The binder covered a patch on an HPr family phosphocarrier protein from an unclassified Butyrivibrio, where a largely nonpolar helical surface lies beside an exposed strand, with charged residues around the rim. The binder was a nanobody (VHH) of 124 residues. All structures and binding outcomes described here were computed, and none was measured experimentally.

Target sequence: MKIIDYVITDPEGVHALPAGGLVKLAQSFSSTITAKGNGQETDVKHVFGLVGLGVKCGQTLSITFAGEDEDQAADALYRYLKDNL

Starting binder sequence: ELQLVESGGGLVQAGGSLTVSCAASGRTSNIAVEGWSRQAPGKERELVAGINRNGSTVYADSVKGRFTISRDNAKNTLYLQMNSLKPEDTAMYYCAAVLKRRRGGTWVLGDPYWGQGTQVTVSG

The predicted pose of the binder on its target:
């Protein structure tokens, strides 16, 4: 199991375009990928759940990875977050 | 236990406006977030707009400034006002809603419920 905690730096928070890209990337992995924020959690592979967390700039998005490809998934999503959020 | 029914689609000229609606029935009090996605022929379904219970909204960049999502809580109805329509907006528009469930000290957002879709066709 892998866990990343990422502080969102985009002024608009986790907004539609980067959220859609994150979800699409997450769907390419077989691991279970769960995001947490604002006292809620959701499967990252569902865009409405991800944007529904309401994580804003300066707030932490916490992501858990569990599965055969968890290392690859964590590396890919962390890089995506740094590049886009 | 949650049903979503879209309506209001149709044919509209480029530059025109259209409102689509989504009536929700069933366990509507547990909705955490709802919104609209669309799917054009040969393309993947894409998020158009979302709104959560506190009124915070998100929009796809391609529709910002032209589309407005809103909710009438008394009618359990979600709206998408679409202005300045373009042929590129032609798609099947799907309403979505995500329920929340309490699990211990945490709220868990489940898989989305989807409506059947309503077709919007924009002719140039």

Numbering is sequential along each chain and follows no antibody scheme. Target residues are always labelled as such, and all others belong to the binder.

In the starting model, Leu47, Ala96 and Trp114 surrounded target Phe48, while Trp107 and Leu109 in CDR3 formed backbone hydrogen bonds along the target strand. Framework residues Glu44 and Lys64 made salt bridges with target Lys24 and target Glu12, respectively. Each trial introduced mutations into the best design so far, called the incumbent.

## Trial 1: position 106

Introduced into the starting design, isoleucine in place of Thr106 produced no net change in predicted binding. The CDR3 threonine had rested against target Glu41, and isoleucine extended this contact to target Lys36, Gly39 and Gln40. The wider footprint brought no evident benefit, and the starting design remained the incumbent.

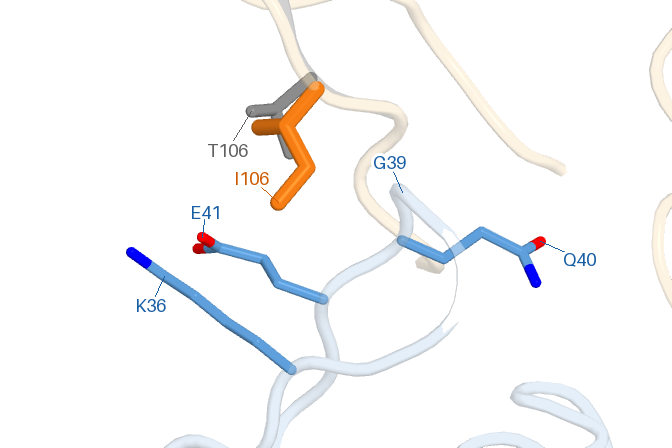
Isoleucine (new side chain, orange) in place of Thr106 (old side chain, gray), with target Lys36, Gly39, Gln40 and Glu41 (blue). Only one of the repeated predictions is pictured each time, with dashes for its possible hydrogen bonds; the text goes by what most predictions agree on, which may be fewer bonds.

## Trial 2: position 59

With asparagine in place of Tyr59, the binder was predicted to hold the target about as firmly. Both side chains at this CDR2 position only grazed target Ala16, suggesting that the aromatic ring contributed little. The mutation was not kept.

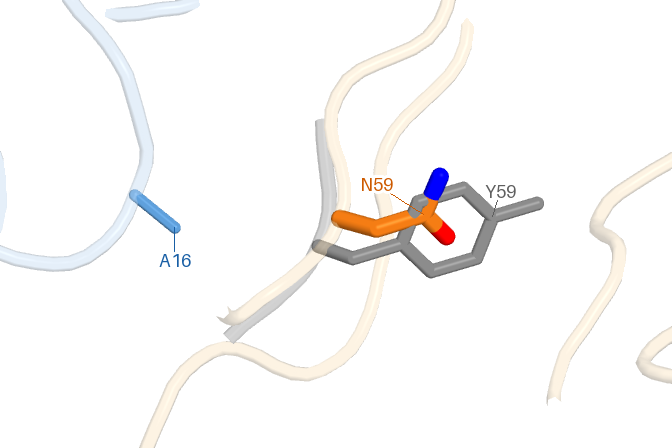
Asparagine in place of Tyr59, with target Ala16.

## Trial 3: position 52

Leucine in place of Asn52 improved predicted binding. The CDR2 asparagine had scarcely reached target Gly52, whereas leucine settled against it, and Leu109 gained a backbone hydrogen bond to target Thr42. Glycine leaves a shallow, exposed spot on a helix, which a medium-sized nonpolar side chain plausibly covered well. This variant became the incumbent.

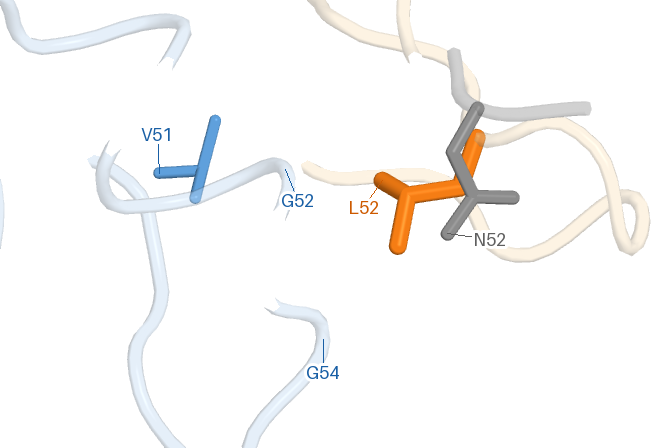
Leucine in place of Asn52, with target Val51, Gly52 and Gly54.

## Trial 4: position 59 alongside Leu52

The variant with asparagine in place of Tyr59, now made in the Leu52 background, showed neither gain nor loss in predicted binding. Contact with target Ala16 was again marginal for both residues, and Tyr59 stayed.

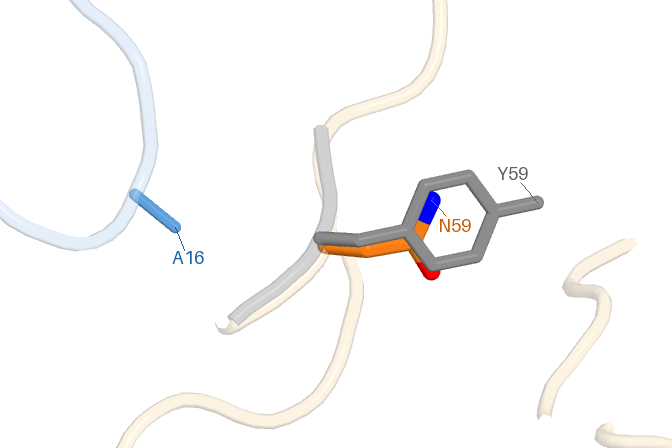
Asparagine in place of Tyr59, beside target Ala16.

## Trial 5: positions 34, 50 and 109

Tyrosine in place of Glu34, histidine in place of Gly50 and asparagine in place of Leu109 were evaluated together, and the prediction was strongly unfavorable. Glu34 in CDR1 and Gly50 in CDR2 had lain just within reach of target Phe48. Leu109 had covered target Gln40, Gly49 and Gly52 while hydrogen bonding to the strand.

The variant could not be placed reliably on the target. Crowding near target Phe48 and loss of nonpolar cover were both possible causes, and the trial did not separate them. All three mutations were discarded.

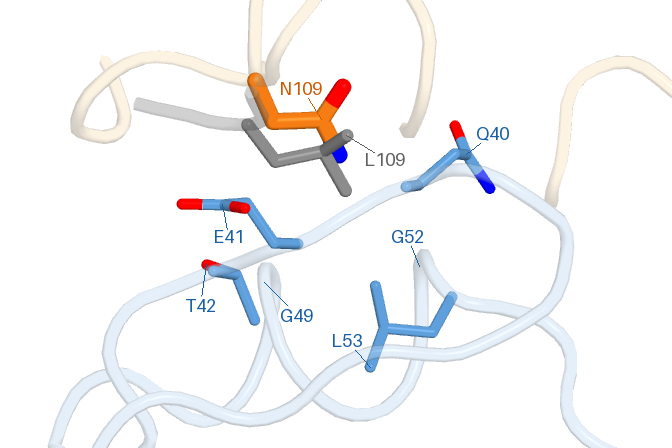
Asparagine in place of Leu109, overlaid on the earlier design's pose, with target Gln40, Glu41, Thr42, Gly49 and Gly52.

## Trial 6: positions 35, 50 and 103

Introduced into the incumbent, isoleucine in place of Gly35, alanine in place of Gly50 and asparagine in place of Arg103 produced a large loss in predicted binding. Ile35 in CDR1 pressed against target Phe48, which glycine had only skirted. Position 50 exchanged a faint contact with target Phe48 for one with target Val51, and position 103 in CDR3 lost its salt bridge to target Glu41.

Elsewhere, Pro112 shifted from target His46 to target Phe48, Leu47 left target Val47, and Ser56 gained a hydrogen bond to target Lys56. These shifts suggested that added bulk had displaced the binder, although no single mutation could be blamed. The incumbent stood.

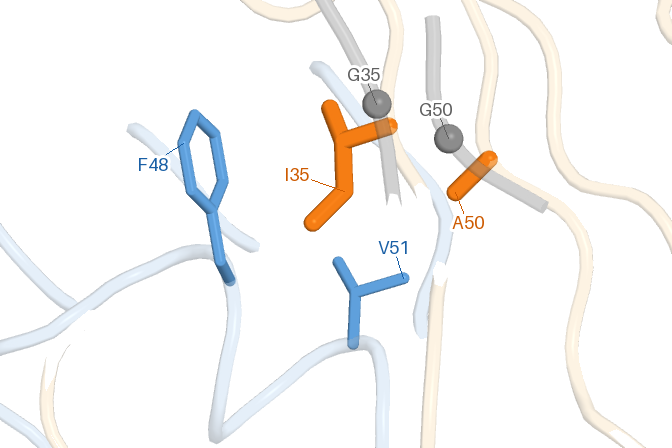
Isoleucine in place of Gly35 and alanine in place of Gly50, with target Phe48 and Val51.

## Trial 7: positions 100, 106 and 111

With arginine in place of Lys100, arginine in place of Thr106 and proline in place of Asp111, all in CDR3, the binder was predicted to hold the target more firmly. Position 100 made no consistent contact before or after. Arg106 gave up threonine's hydrogen bond to the backbone of target Gly39, lay along target Gln40 and Glu41, and formed a salt bridge with the latter. It also brought a positive charge close to the like-charged target Lys36.

Pro111 kept only a trace of contact with target His46, which aspartate had both packed against and hydrogen bonded, and Leu109 lost its bond to target Thr42. The salt bridge or a loop stiffened by proline may have outweighed these costs. All three mutations were carried forward, their individual effects unresolved.

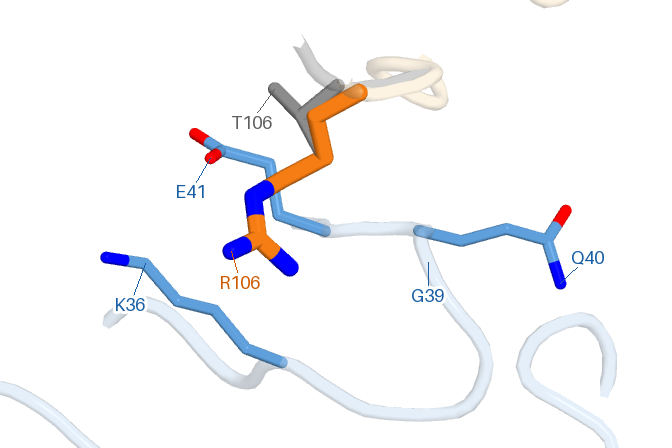
Arginine in place of Thr106, with target Lys36, Gly39, Gln40 and Glu41.

## Trial 8: position 52

Tryptophan in place of Leu52 greatly weakened predicted binding. It kept the contact with target Gly52, hydrogen bonded to that residue's backbone and also reached target Val51. These added contacts did not explain the loss, though the rigid indole may have been too large for this shallow site. Leu52 was retained.

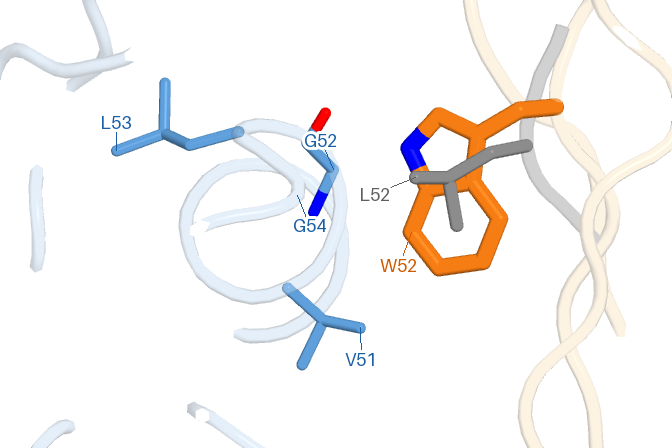
Tryptophan in place of Leu52, with target Val51, Gly52, Leu53 and Gly54.

## Trial 9: position 34

The variant with methionine in place of Glu34 was predicted to bind about as well as the incumbent and was not adopted. Glutamate had only brushed target Phe48, and methionine made no lasting contact, so the charge here appeared to matter little.

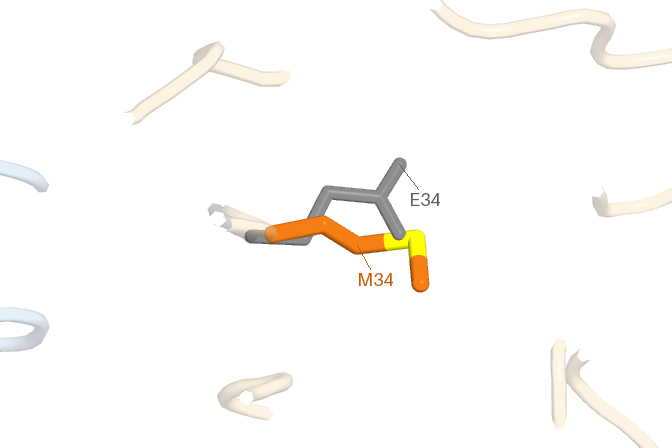
Methionine in place of Glu34, with no target residue near enough to be drawn.

## Trial 10: positions 29, 34 and 108

Glycine in place of Ser29, methionine in place of Glu34 and threonine in place of Val108 were assessed together, and the predicted effect was unfavorable. Neither new CDR1 residue engaged the target, and Thr108 in CDR3 lay against target Glu41 as valine had. Leu109 regained its bond to target Thr42, and Arg106 no longer sat close to target Lys36.

The contacts offered no clear cause. Since Met34 alone had been neutral, the loss probably involved Gly29, Thr108 or the combination. None was kept.

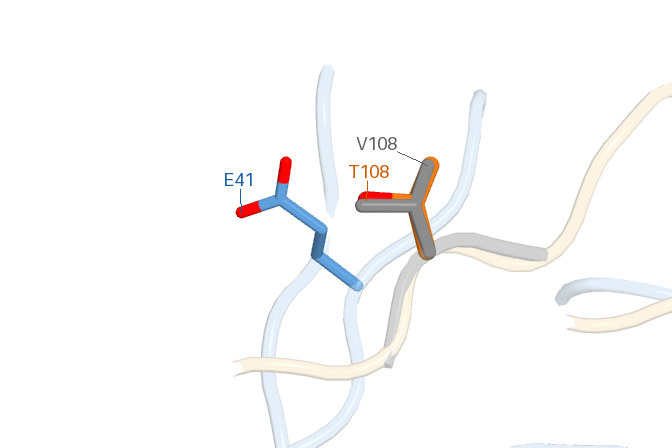
Threonine in place of Val108, with target Glu41.

## Trial 11: positions 35, 52 and 59

Introduced into the incumbent, tyrosine in place of Gly35, lysine in place of Leu52 and glutamine in place of Tyr59 produced a large loss in computed binding. No dependable bound arrangement emerged. Tyrosine may have crowded target Phe48, and lysine would have put a charge where leucine covered target Gly52. Position 59, at the fringe near target Ala16, had tolerated asparagine and seemed a less likely cause. The set was rejected.

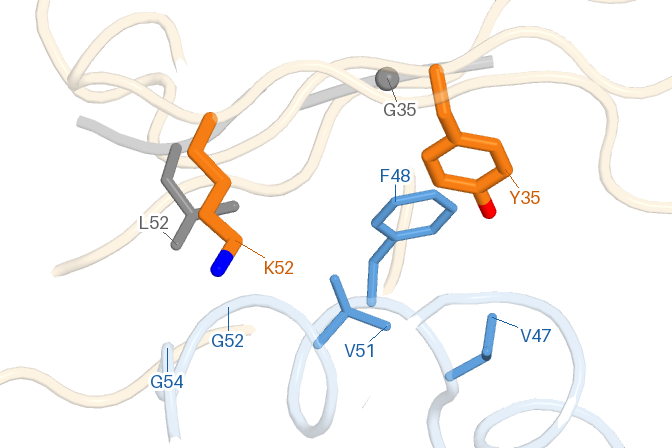
Lysine in place of Leu52 and tyrosine in place of Gly35, with target Val47, Phe48, Val51, Gly52 and Gly54.

## Trial 12: positions 52, 96 and 108

With tyrosine in place of Leu52, valine in place of Ala96 and leucine in place of Val108, the modelled binder held the target far less firmly. Tyr52 spread beyond target Gly52 to target Val51 and Gly54, hydrogen bonding to the valine's backbone. In CDR3, positions 96 and 108 kept their respective contacts with target Phe48 and Glu41.

Leu47 gained contact with target Val51, but Trp114 lost contact with target Phe48. Extra bulk at position 52 or 96 may have altered how the binder sat on the helix. The incumbent was unchanged.

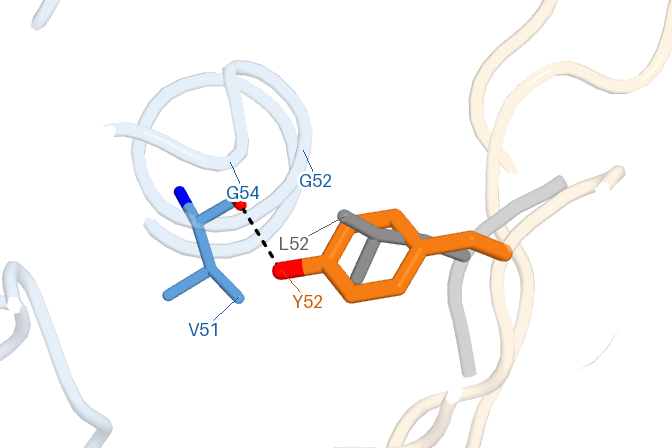
Tyrosine in place of Leu52, with target Val51, Gly52 and Gly54.

## Trial 13: position 106

Isoleucine in place of Arg106 improved predicted binding. It gave up the salt bridge to target Glu41 but removed the positive charge beside target Lys36, and it lay across target Lys36, Gly39, Gln40 and Glu41. Arg103 recovered its salt bridge with target Glu41, while Val108 lost contact with that residue.

Because isoleucine had been no better than threonine in trial 1, relief of charge repulsion was a likelier explanation than broader packing. This variant became the incumbent.

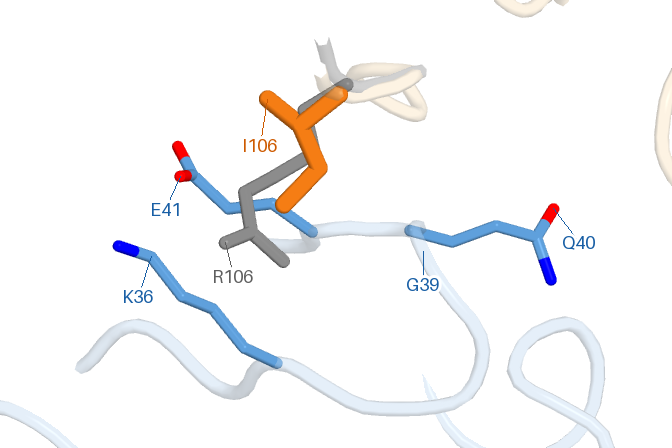
Isoleucine in place of Arg106, with target Lys36, Gly39, Gln40 and Glu41.

## Trial 14: position 35

The variant with tryptophan in place of Gly35 was predicted to bind far worse and was dropped. Glycine had sat at the edge of target Phe48, and with tryptophan the binder's position on the target became uncertain. This single mutation supported the inference that the target's ring needed the space glycine left, consistent with the variants containing Ile35 and Tyr35.

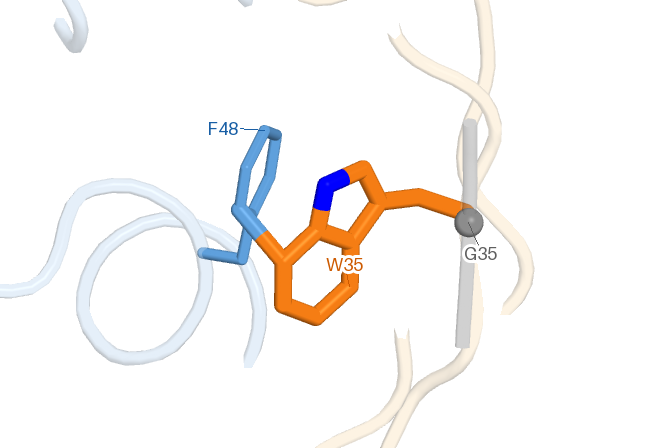
Tryptophan in place of Gly35, with target Phe48.

## Trial 15: position 56

Aspartate in place of Ser56 was evaluated, and its predicted effect on binding was neutral. A glancing contact between this CDR2 position and target Lys56 became a salt bridge. The cost of drawing both charges away from water may have offset their attraction. Ser56 stayed.

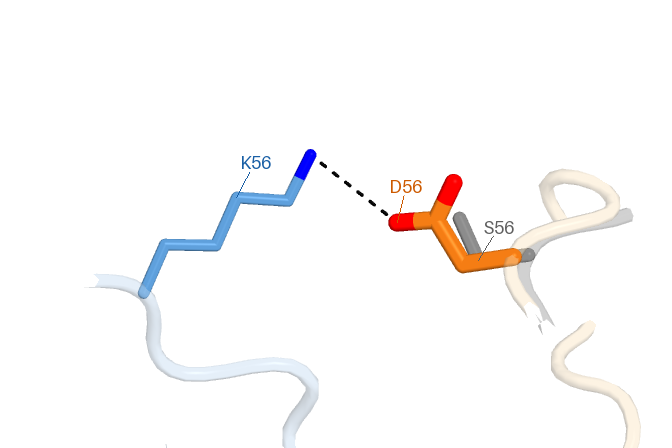
Aspartate in place of Ser56, with target Lys56.

## Trial 16: position 107

Introduced into the incumbent, asparagine in place of Trp107 produced a loss in predicted binding. The backbone hydrogen bonds to target Gly39 and Glu41 persisted, as did contact with target Gln40. Nearby, Arg103 lost its salt bridge, Val108 regained contact with target Glu41, and Leu109 traded packing against target Thr42 for a backbone hydrogen bond. The large indole may have covered target Gln40 more fully or braced the loop, and Trp107 was retained.

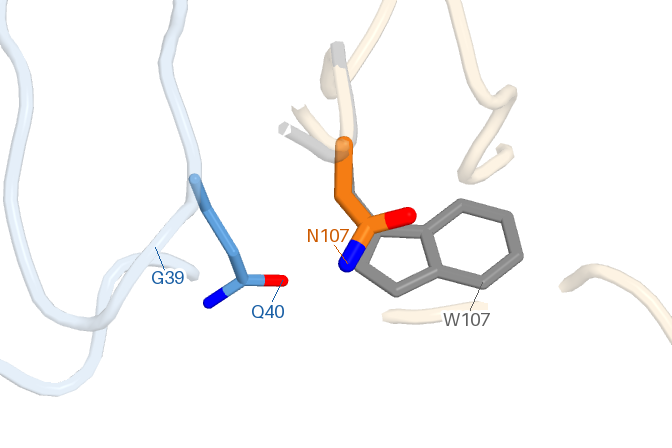
Asparagine in place of Trp107, with target Gly39 and Gln40.

## Trial 17: position 106

With tyrosine in place of Ile106, the binder was expected to hold the target about as firmly. Tyrosine rested only on target Gly39, giving up target Lys36, Gln40 and Glu41, which again suggested that the extent of packing here mattered little. Ile106 stayed.

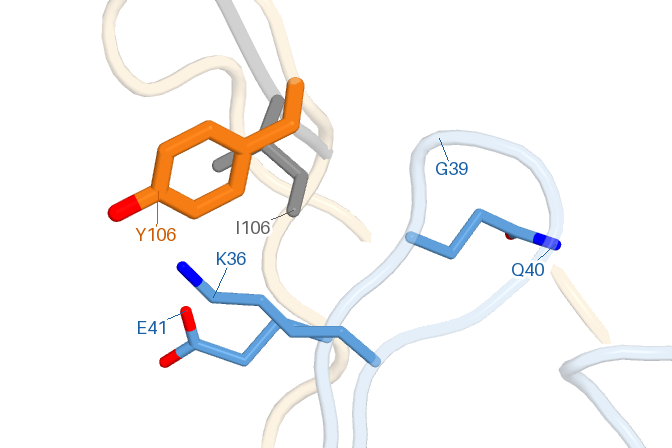
Tyrosine in place of Ile106, with target Lys36, Gly39, Gln40 and Glu41.

## Trial 18: position 107

Serine in place of Trp107 greatly weakened predicted binding. Serine preserved the backbone pairing and the contact with target Gln40. Val108 and Leu109 rearranged as in trial 16, with Leu109 also reaching target Gln40. The contacts alone did not account for the loss, but the decline from tryptophan to asparagine to serine suggested a need for bulk. The mutation was discarded.

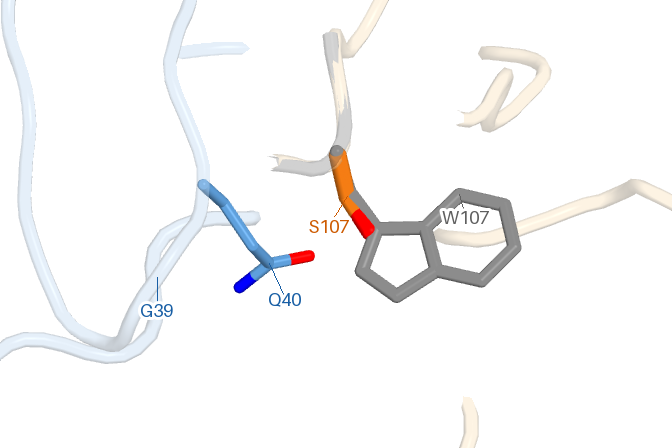
Serine in place of Trp107, with target Gly39 and Gln40.

## Trial 19: position 103

The variant with serine in place of Arg103 showed no appreciable gain or loss in predicted binding. The salt bridge to target Glu41 disappeared without a replacement, implying that it was dispensable in this background. The incumbent was kept.

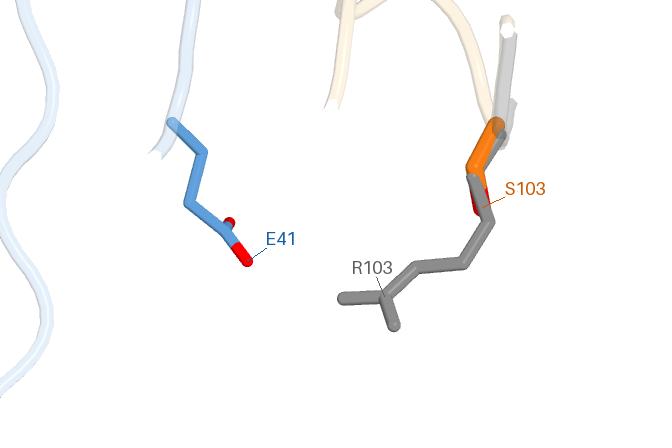
Serine in place of Arg103, with target Glu41.

## The final design and the target's preferences

The best design overall came from trial 13. It carried leucine in place of Asn52, arginine in place of Lys100, isoleucine in place of Thr106 and proline in place of Asp111. Its predicted binding was far better than that of the start, and its interface was modelled with confidence.

Final binder sequence: ELQLVESGGGLVQAGGSLTVSCAASGRTSNIAVEGWSRQAPGKERELVAGILRNGSTVYADSVKGRFTISRDNAKNTLYLQMNSLKPEDTAMYYCAAVLRRRRGGIWVLGPPYWGQGTQVTVSG

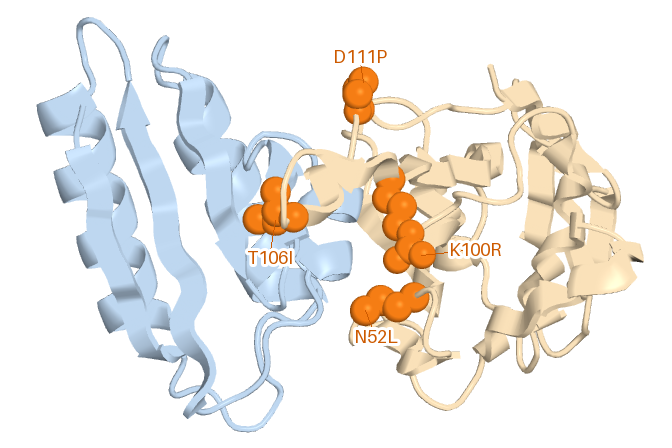
The final complex, with the target in pale blue, the binder in pale orange and side chains that differ from the start as orange spheres.

On the helical surface, the predictions favored a nonpolar pocket for target Phe48, lined by Val33, Leu47, Ala96, Val98 and Trp114 and apparently kept open by Gly35. Beside it, they favored aliphatic cover over target Gly52, supplied by Val33, Leu52 and Leu109. Along the strand, they favored backbone pairing through Trp107 and Leu109, with a large aromatic side chain at position 107 and an uncharged one, such as isoleucine or tyrosine, at position 106.

The salt bridges from Glu44 and Lys64 persisted but were never tested, while adding one at position 56 or removing one at position 103 made little difference. The predictions argued against bulk at position 35, large aromatic rings at position 52, small polar residues at position 107 and a positive charge beside target Lys36.